User: My target is a bacterial anti-anti-sigma factor: MDRVPILRLQDYLLVTIQVELHDQLAVTLQDDLTQTLSRTHASGVLIDISALEIVDSFIGRTLAHIAAMARVMDANTVIVGMRPAVAITLVELGMTLDGINTALNVDKGMALLRDLGSEGLETDDA
My starting binder is a nanobody: QVQLQQSGGGLVQAGGSLRLSCAASGRTFGIPYTGWFRQAPGKEREFVGGIEKSGEDTTYADSVRGRFTISRDDAKATVYLQMNSLKPEDTAVYYCATVLDGDKPIIRLAPKIWGQGTQVTVSS

Predicted starting complex, target first:
């Protein structure tokens, strides 16, 4: 299977990254997420990376691109399950965590997505 | 402040081609993703396609895959939507949208920025 599965949880999408995310798998995931967001109008994306023990700059850039794409599609992204060693590695690679929503697990991520959707400051009209 | 200026629409016969442009004003090295959307009268706005910063990853809605191509010119800070083999069903107002990546992210949910819209009309 050369696809990362996308699960629907209420108004959110859940993606779990259990294997190394090579170039083609990352492109496929981004395409699948874009299509699924377009079809479902999901308001949030949860990306579970609890299975990742080691990350590199490619993974970091991929996560940032997914978050930006999702935001353009009117969805917020929360990364859940980030291990402390992974967070340290991302900072050492020059990535800031300030632009990334994070939570301890899926339950906490869903709560954060609800809070982000209820802030009432967003304007989506052109 | 950054604005998106669209151009290139118009009236075309079915089977024809048009190229839409979405030009960003100001400093634009931090635009991670640009999406194209369209809205026909009485219908919901739908995703058409998008392109990420490197220009290597493009995504298209199934209804336009193989007919539309998205490209970018970083020197002009412009994203293009090339529309070929146009059908009457492609008639809509087309919008580009992006989020900005600043020097320091202040807000995780940086405001989405929209272009002003460009009418495309495909006659049968």
């Amino acid at each position: 299977m050369d696809r990362v599965p996308i699960l629907r949880l209420q108004d959110y999408l859940l993606v779990t990254i259990q294997v190394e995310l090579h170039d083609q798998l990352a492109v496929t995931l981004q395409d699948d997420l874009t299509q699924t967001l377009s079809r479902t109008h999901a308001s949030g994306v949860l990306i579970d990376i609890s299975a990742l023990e080691i990350v590199d700059s490619f993974i970091g850039r991929t996560l940032a691109h997914i978050a930006a794409m999702a935001r353009v599609m009117d969805a917020n992204t929360v990364i859940v399950g980030m291990r402390p060693a992974v967070a340290i590695t991302l900072v050492e690679l020059g990535m800031t965590l300030d632009g990334i929503n994070t939570a301890l697990n899926v339950d906490k991520g869903m709560a954060l997505l609800r809070d982000l959707g209820s802030e009432g400051l967003e304007t989506d009209d052109a | 402040q950054v604005q998106l200026q669209q151009s290139g629409g118009g009236l075309v016969q079915a089977g024809g081609s048009l190229r839409l442009s979405c030009a960003a004003s100001g400093r634009t090295f931090g635009i991670p993703y640009t999406g194209w959307f369209r809205q026909a009268p009485g219908k919901e706005r739908e995703f058409v396609g998008g392109i990420e910063k490197s220009g290597e990853d493009t995504t298209y809605a199934d209804s336009v895959r193989g007919r539309f191509t998205i490209s970018r010119d970083d020197a002009k800070a412009t994203v293009y939507l090339q529309m070929n083999s146009l059908k009457p069903e492609d008639t809509a107002v087309y919008y580009c949208a992006t989020v900005l990546d600043g020097d320091k992210p202040i807000i995780r949910l940086a405001p989405k920025i929209w272009g002003q819209g460009t009418q495309v009309t495909v006659s049968s």
Where do they meet?

Expert: Mainly on the target's helices. Binder Y33, F37, F47 and V99 cover a largely hydrophobic patch around target A68, M69, V72 and M73, while CDR2 faces the more polar D31, T34 and H65. Numbering is sequential along each chain, with no antibody scheme. All structures and binding effects here are computed, not measured.

User: What's the binding outcome of E52Q?

Expert: A predicted improvement, so this mutant becomes the reference, the best design so far and the base for the next replacements. This CDR2 residue still rests against target H65, and its neutral amide adds a hydrogen bond to target Q30, which plausibly explains the gain.

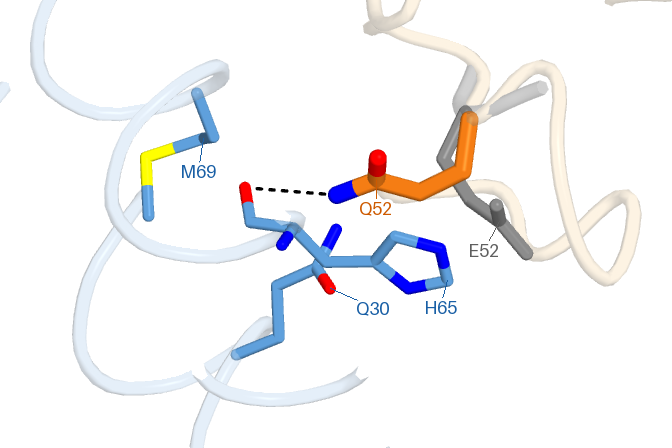
E52Q beside target Q30, H65 and M69, with the old side chain gray, the new one orange and target residues blue. Only one of the repeated predictions is pictured each time, with dashes for its possible hydrogen bonds; the text counts only contacts that most of the models share.

User: Q52S: good idea or bad idea for binding?

Expert: Bad idea; predicted binding drops. Serine keeps the contact with target H65 but seems too short to hydrogen-bond with Q30. Binder P32 also loses touch with target A68.

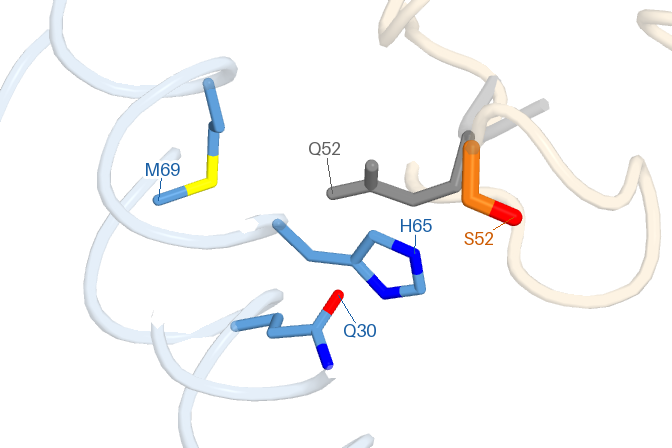
Q52S beside target Q30, H65 and M69.

User: Does Y33D/V99G favor binding or disfavor it?

Expert: It strongly disfavors it in the predictions, leaving no reliable binding mode. In the reference, CDR1's Y33 covers target A68, M69 and V72, and CDR3's V99 meets R71 and V72. Both replacements strip away nonpolar surface, though their effects can't be separated here.

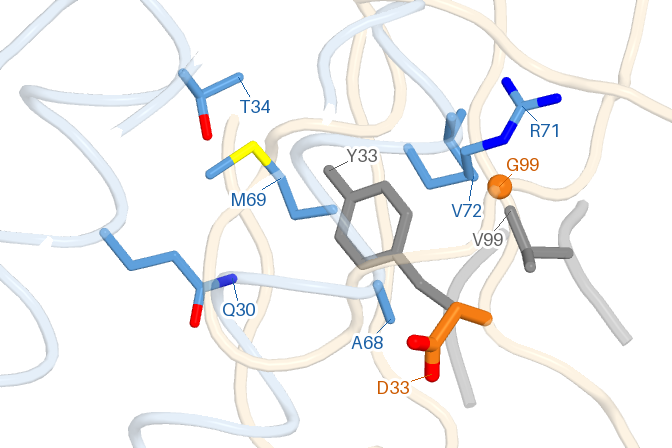
Y33D/V99G laid onto the reference pose, with target Q30, T34, A68, M69, R71 and V72.

User: Does the G35P mutant bind more tightly than the reference?

Expert: No, it is predicted to bind far less tightly. G35 in CDR1 only grazes target V72, yet the mutant has no convincing placement. Proline may distort the backbone there.

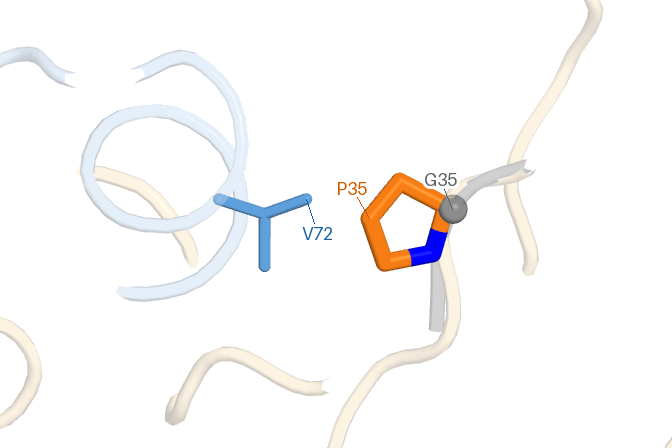
G35P laid onto the reference pose, with target V72.

User: Suppose A97L/T98F is introduced. What happens to binding?

Expert: It is expected to weaken sharply, with no dependable complex. These CDR3 residues just brush target V72, so lost contacts explain little; the bulkier pair may crowd the loop's base.

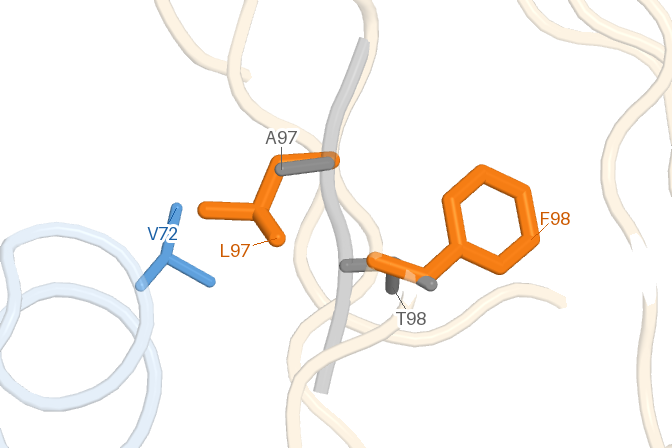
A97L/T98F overlaid on the reference pose, with target V72.

User: What's the outcome of T59K?

Expert: A large reduction in predicted binding. T59 in CDR2 sits against target T34, whereas the mutant's position is uncertain. A long, charged lysine may not fit where compact threonine does.

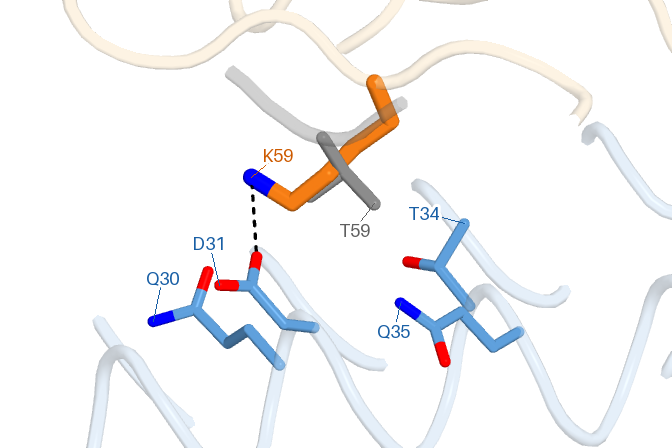
T59K near target Q30, D31, T34 and Q35.

User: Is V99A a good idea or a bad one?

Expert: A bad one; computed binding falls steeply, and no clear pose emerges. Alanine probably can't reach target R71 and V72 as valine does. Trimming this position is costly even with binder Y33 intact.

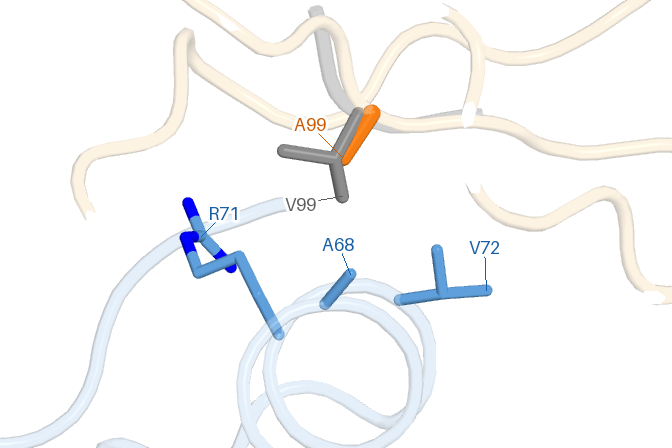
V99A near target A68, R71 and V72.

User: Does Y33L/G35W help binding or hinder it?

Expert: It greatly hinders predicted binding, leaving the interface unresolved. Leucine removes the ring lying on target A68, M69 and V72, while tryptophan adds bulk beside V72. Either could be responsible.

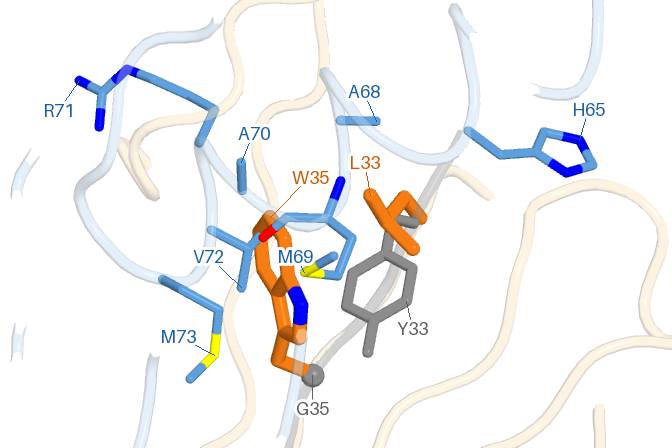
Y33L/G35W overlaid on the reference pose, with target H65 and A68 through M73.

User: Does I113W bind more tightly than the reference?

Expert: No, far less tightly by prediction, with no trustworthy pose. I113 in CDR3 has no consistent contact with the target, so the contacts don't explain this loss.

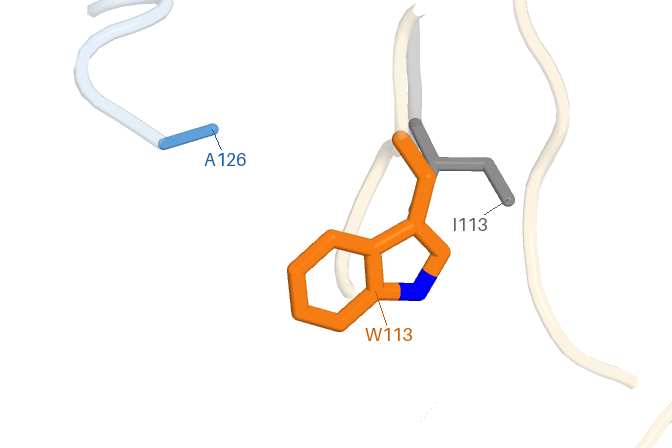
I113W with target A126.

User: What happens if A97S/A110P goes in?

Expert: Binding is expected to improve, and this mutant becomes the reference, retaining Q52. In CDR3, S97 skims target V72 as alanine does, while position 110 goes from grazing target R71 to making a backbone hydrogen bond with it. Binder I107 also gains a backbone-to-backbone hydrogen bond with target G99. Proline may steady the loop, but neither replacement can be credited alone.

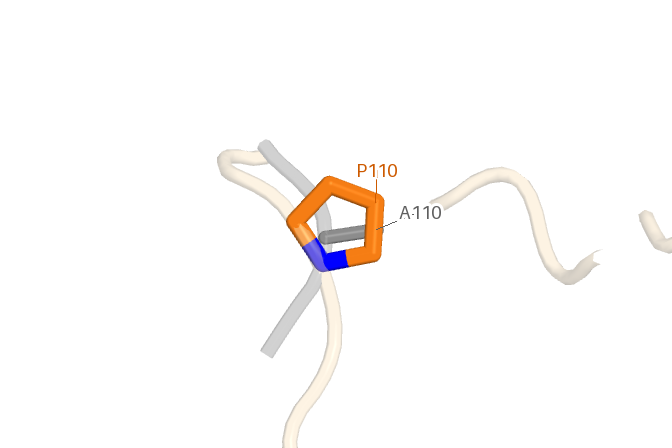
A110P, with no target residue close enough to draw.

User: What's the binding outcome of Y33T?

Expert: A large predicted reduction, with no settled binding mode. Threonine is probably too small to replace tyrosine's broad cover of target A68, M69 and V72.

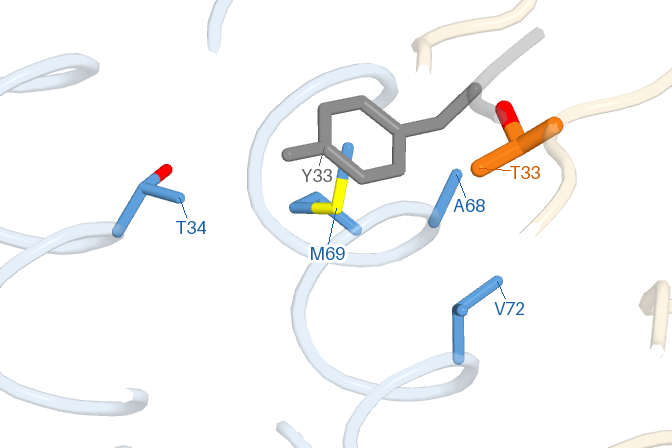
Y33T near target T34, A68, M69 and V72.

User: R108Y: good idea or bad?

Expert: Bad; modelled binding plunges, and the mutant can't be placed reliably. In the reference, CDR3's R108 hydrogen-bonds backbone to backbone with target G99, leans on N101 and forms a salt bridge with E119. Tyrosine lacks the charge and may also disturb the backbone pairing.

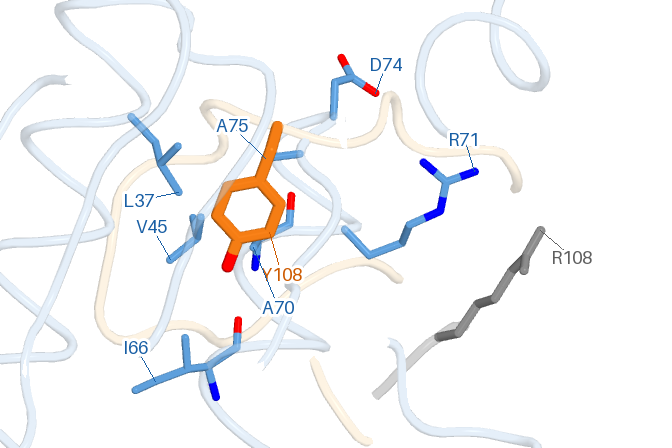
R108Y laid onto the reference pose, with target residues including I66, A70, R71 and D74.

User: Does Q52F favor binding or disfavor it?

Expert: It strongly favors predicted binding, and joins A97S/A110P in the new reference. Phenylalanine trades the hydrogen bond to target Q30 for packing against Q30, H65 and M69, suggesting that a broad ring fills this spot better. Binder D57 now hydrogen-bonds to target Q30, although it also sits near the like-charged target D31.

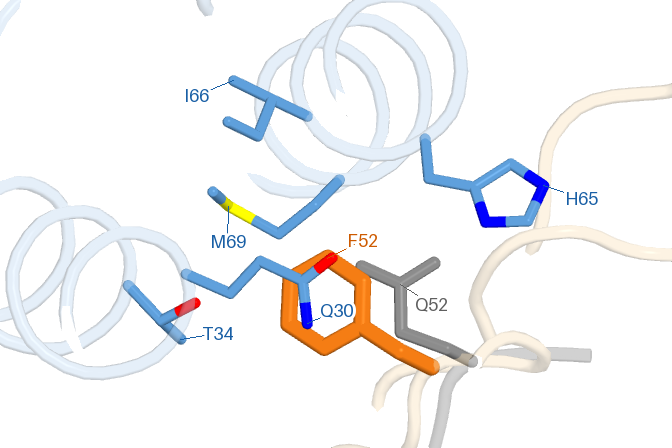
Q52F among target Q30, T34, H65, I66 and M69.

User: Does D57Y/P111T bind more tightly than that reference?

Expert: No, it is predicted to bind far less tightly. In CDR2, Y57 keeps contact with target V27 and removes the like-charge pairing with D31, but loses the hydrogen bond to Q30. In CDR3, T111 loses proline's light touch on target R71 and E122. Binder T59 gains contact with target D31, but binder P105 and I107 leave target M95, and binder I106 leaves target G99. CDR3 may be loosening, though either replacement could drive the loss.

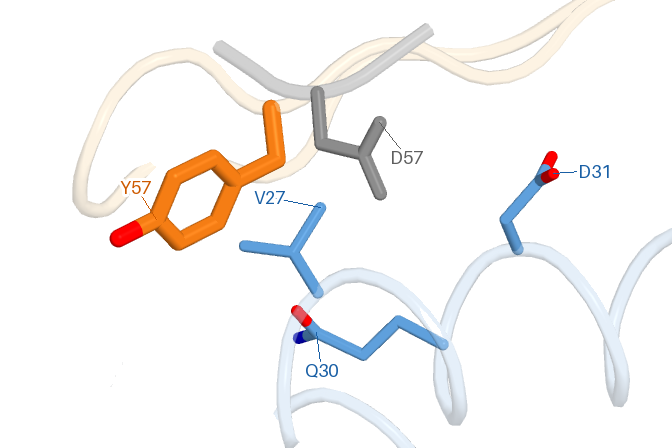
D57Y near target V27, Q30 and D31.

User: Suppose the binder carries Y33K. What happens?

Expert: Binding is expected to weaken greatly, with no well-defined complex. Y33 rests on target M69 and V72, nonpolar side chains that probably suit a ring better than a flexible, charged lysine.

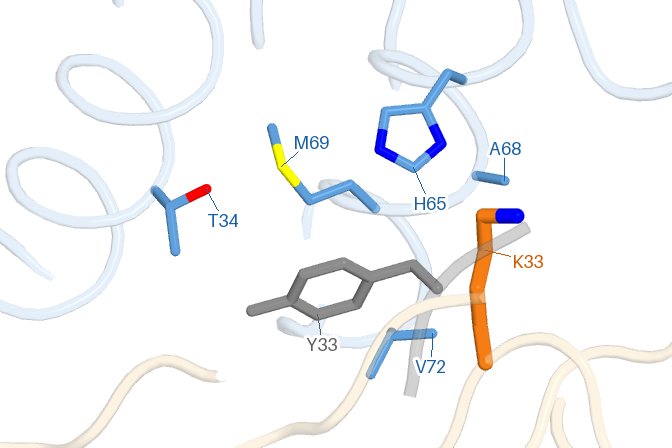
Y33K near target T34, H65, A68, M69 and V72.

User: What's the outcome of F52V?

Expert: A large drop in predicted binding, leaving the pose in doubt. Valine is hydrophobic but probably too short to span target Q30, H65 and M69 as phenylalanine does.

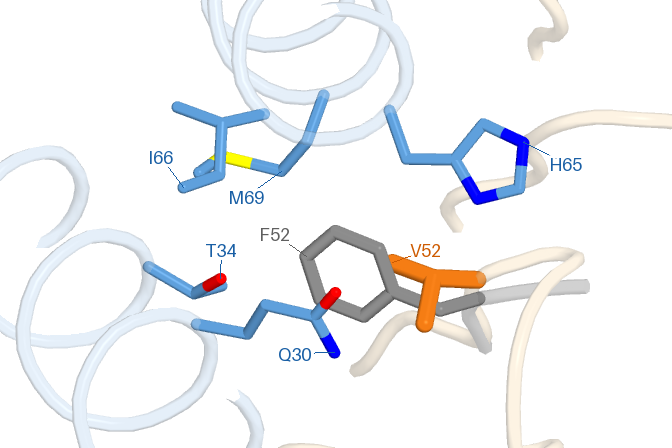
F52V laid onto the reference pose, with target Q30, T34, H65, I66 and M69.

User: And F52L, good idea or bad?

Expert: Bad; computed binding falls sharply, with no reliable placement. Leucine reaches further than valine, so the packing on target Q30, H65 and M69 seems to need the ring's size or flatness as well as its hydrophobicity.

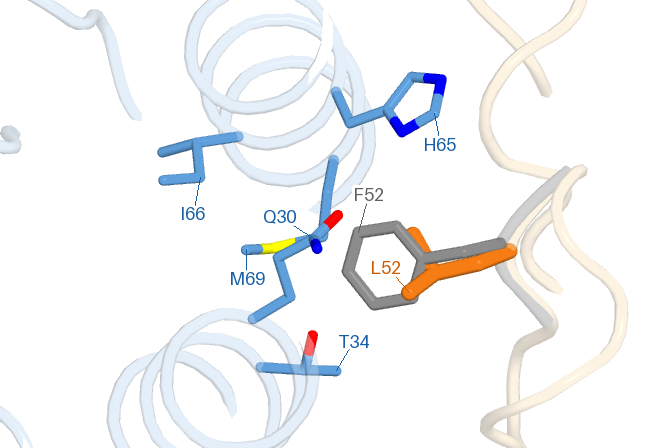
F52L among target Q30, T34, H65, I66 and M69.

User: Which design comes out best, and what does this target want?

Expert: E52F/A97S/A110P, predicted to bind far better than the start: QVQLQQSGGGLVQAGGSLRLSCAASGRTFGIPYTGWFRQAPGKEREFVGGIFKSGEDTTYADSVRGRFTISRDDAKATVYLQMNSLKPEDTAVYYCSTVLDGDKPIIRLPPKIWGQGTQVTVSS

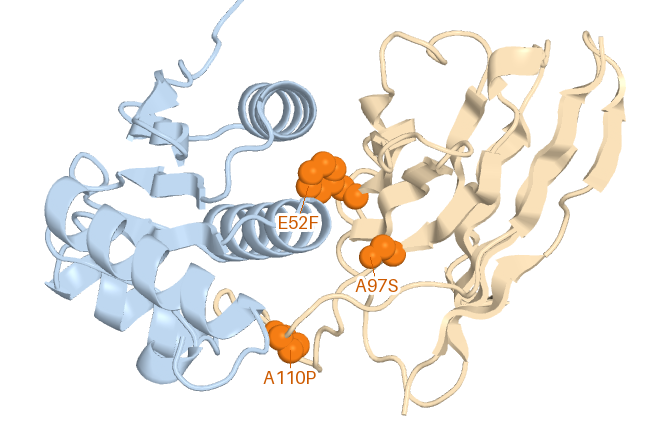
The final complex, with the target pale blue, the binder pale orange and side chains that differ from the start as orange spheres.

The predictions favor aromatic rings against the target's helices: binder Y33 on target M69 and V72, and binder F52 on target Q30, H65 and M69. They also favor keeping binder V99 against target R71 and a compact, polar T59 beside target D31 and T34. Framework F37 and F47 extend the hydrophobic cover over target M73, though no mutant tests them.

CDR3 supplies another broad surface. Its I107 and R108 pair with the backbone of target G99, its nonpolar P105, I107 and L109 cover a patch including target M95, A67 and A68, and its K112 forms a salt bridge with target D74. S97 and P110 are favored as a pair.

The predictions argue against giving up the ring at binder position 33 or 52, shrinking V99, or introducing G35P, T59K, R108Y or I113W. They also disfavor the pairs A97L/T98F and D57Y/P111T. Even a position with little target contact is not necessarily free to change.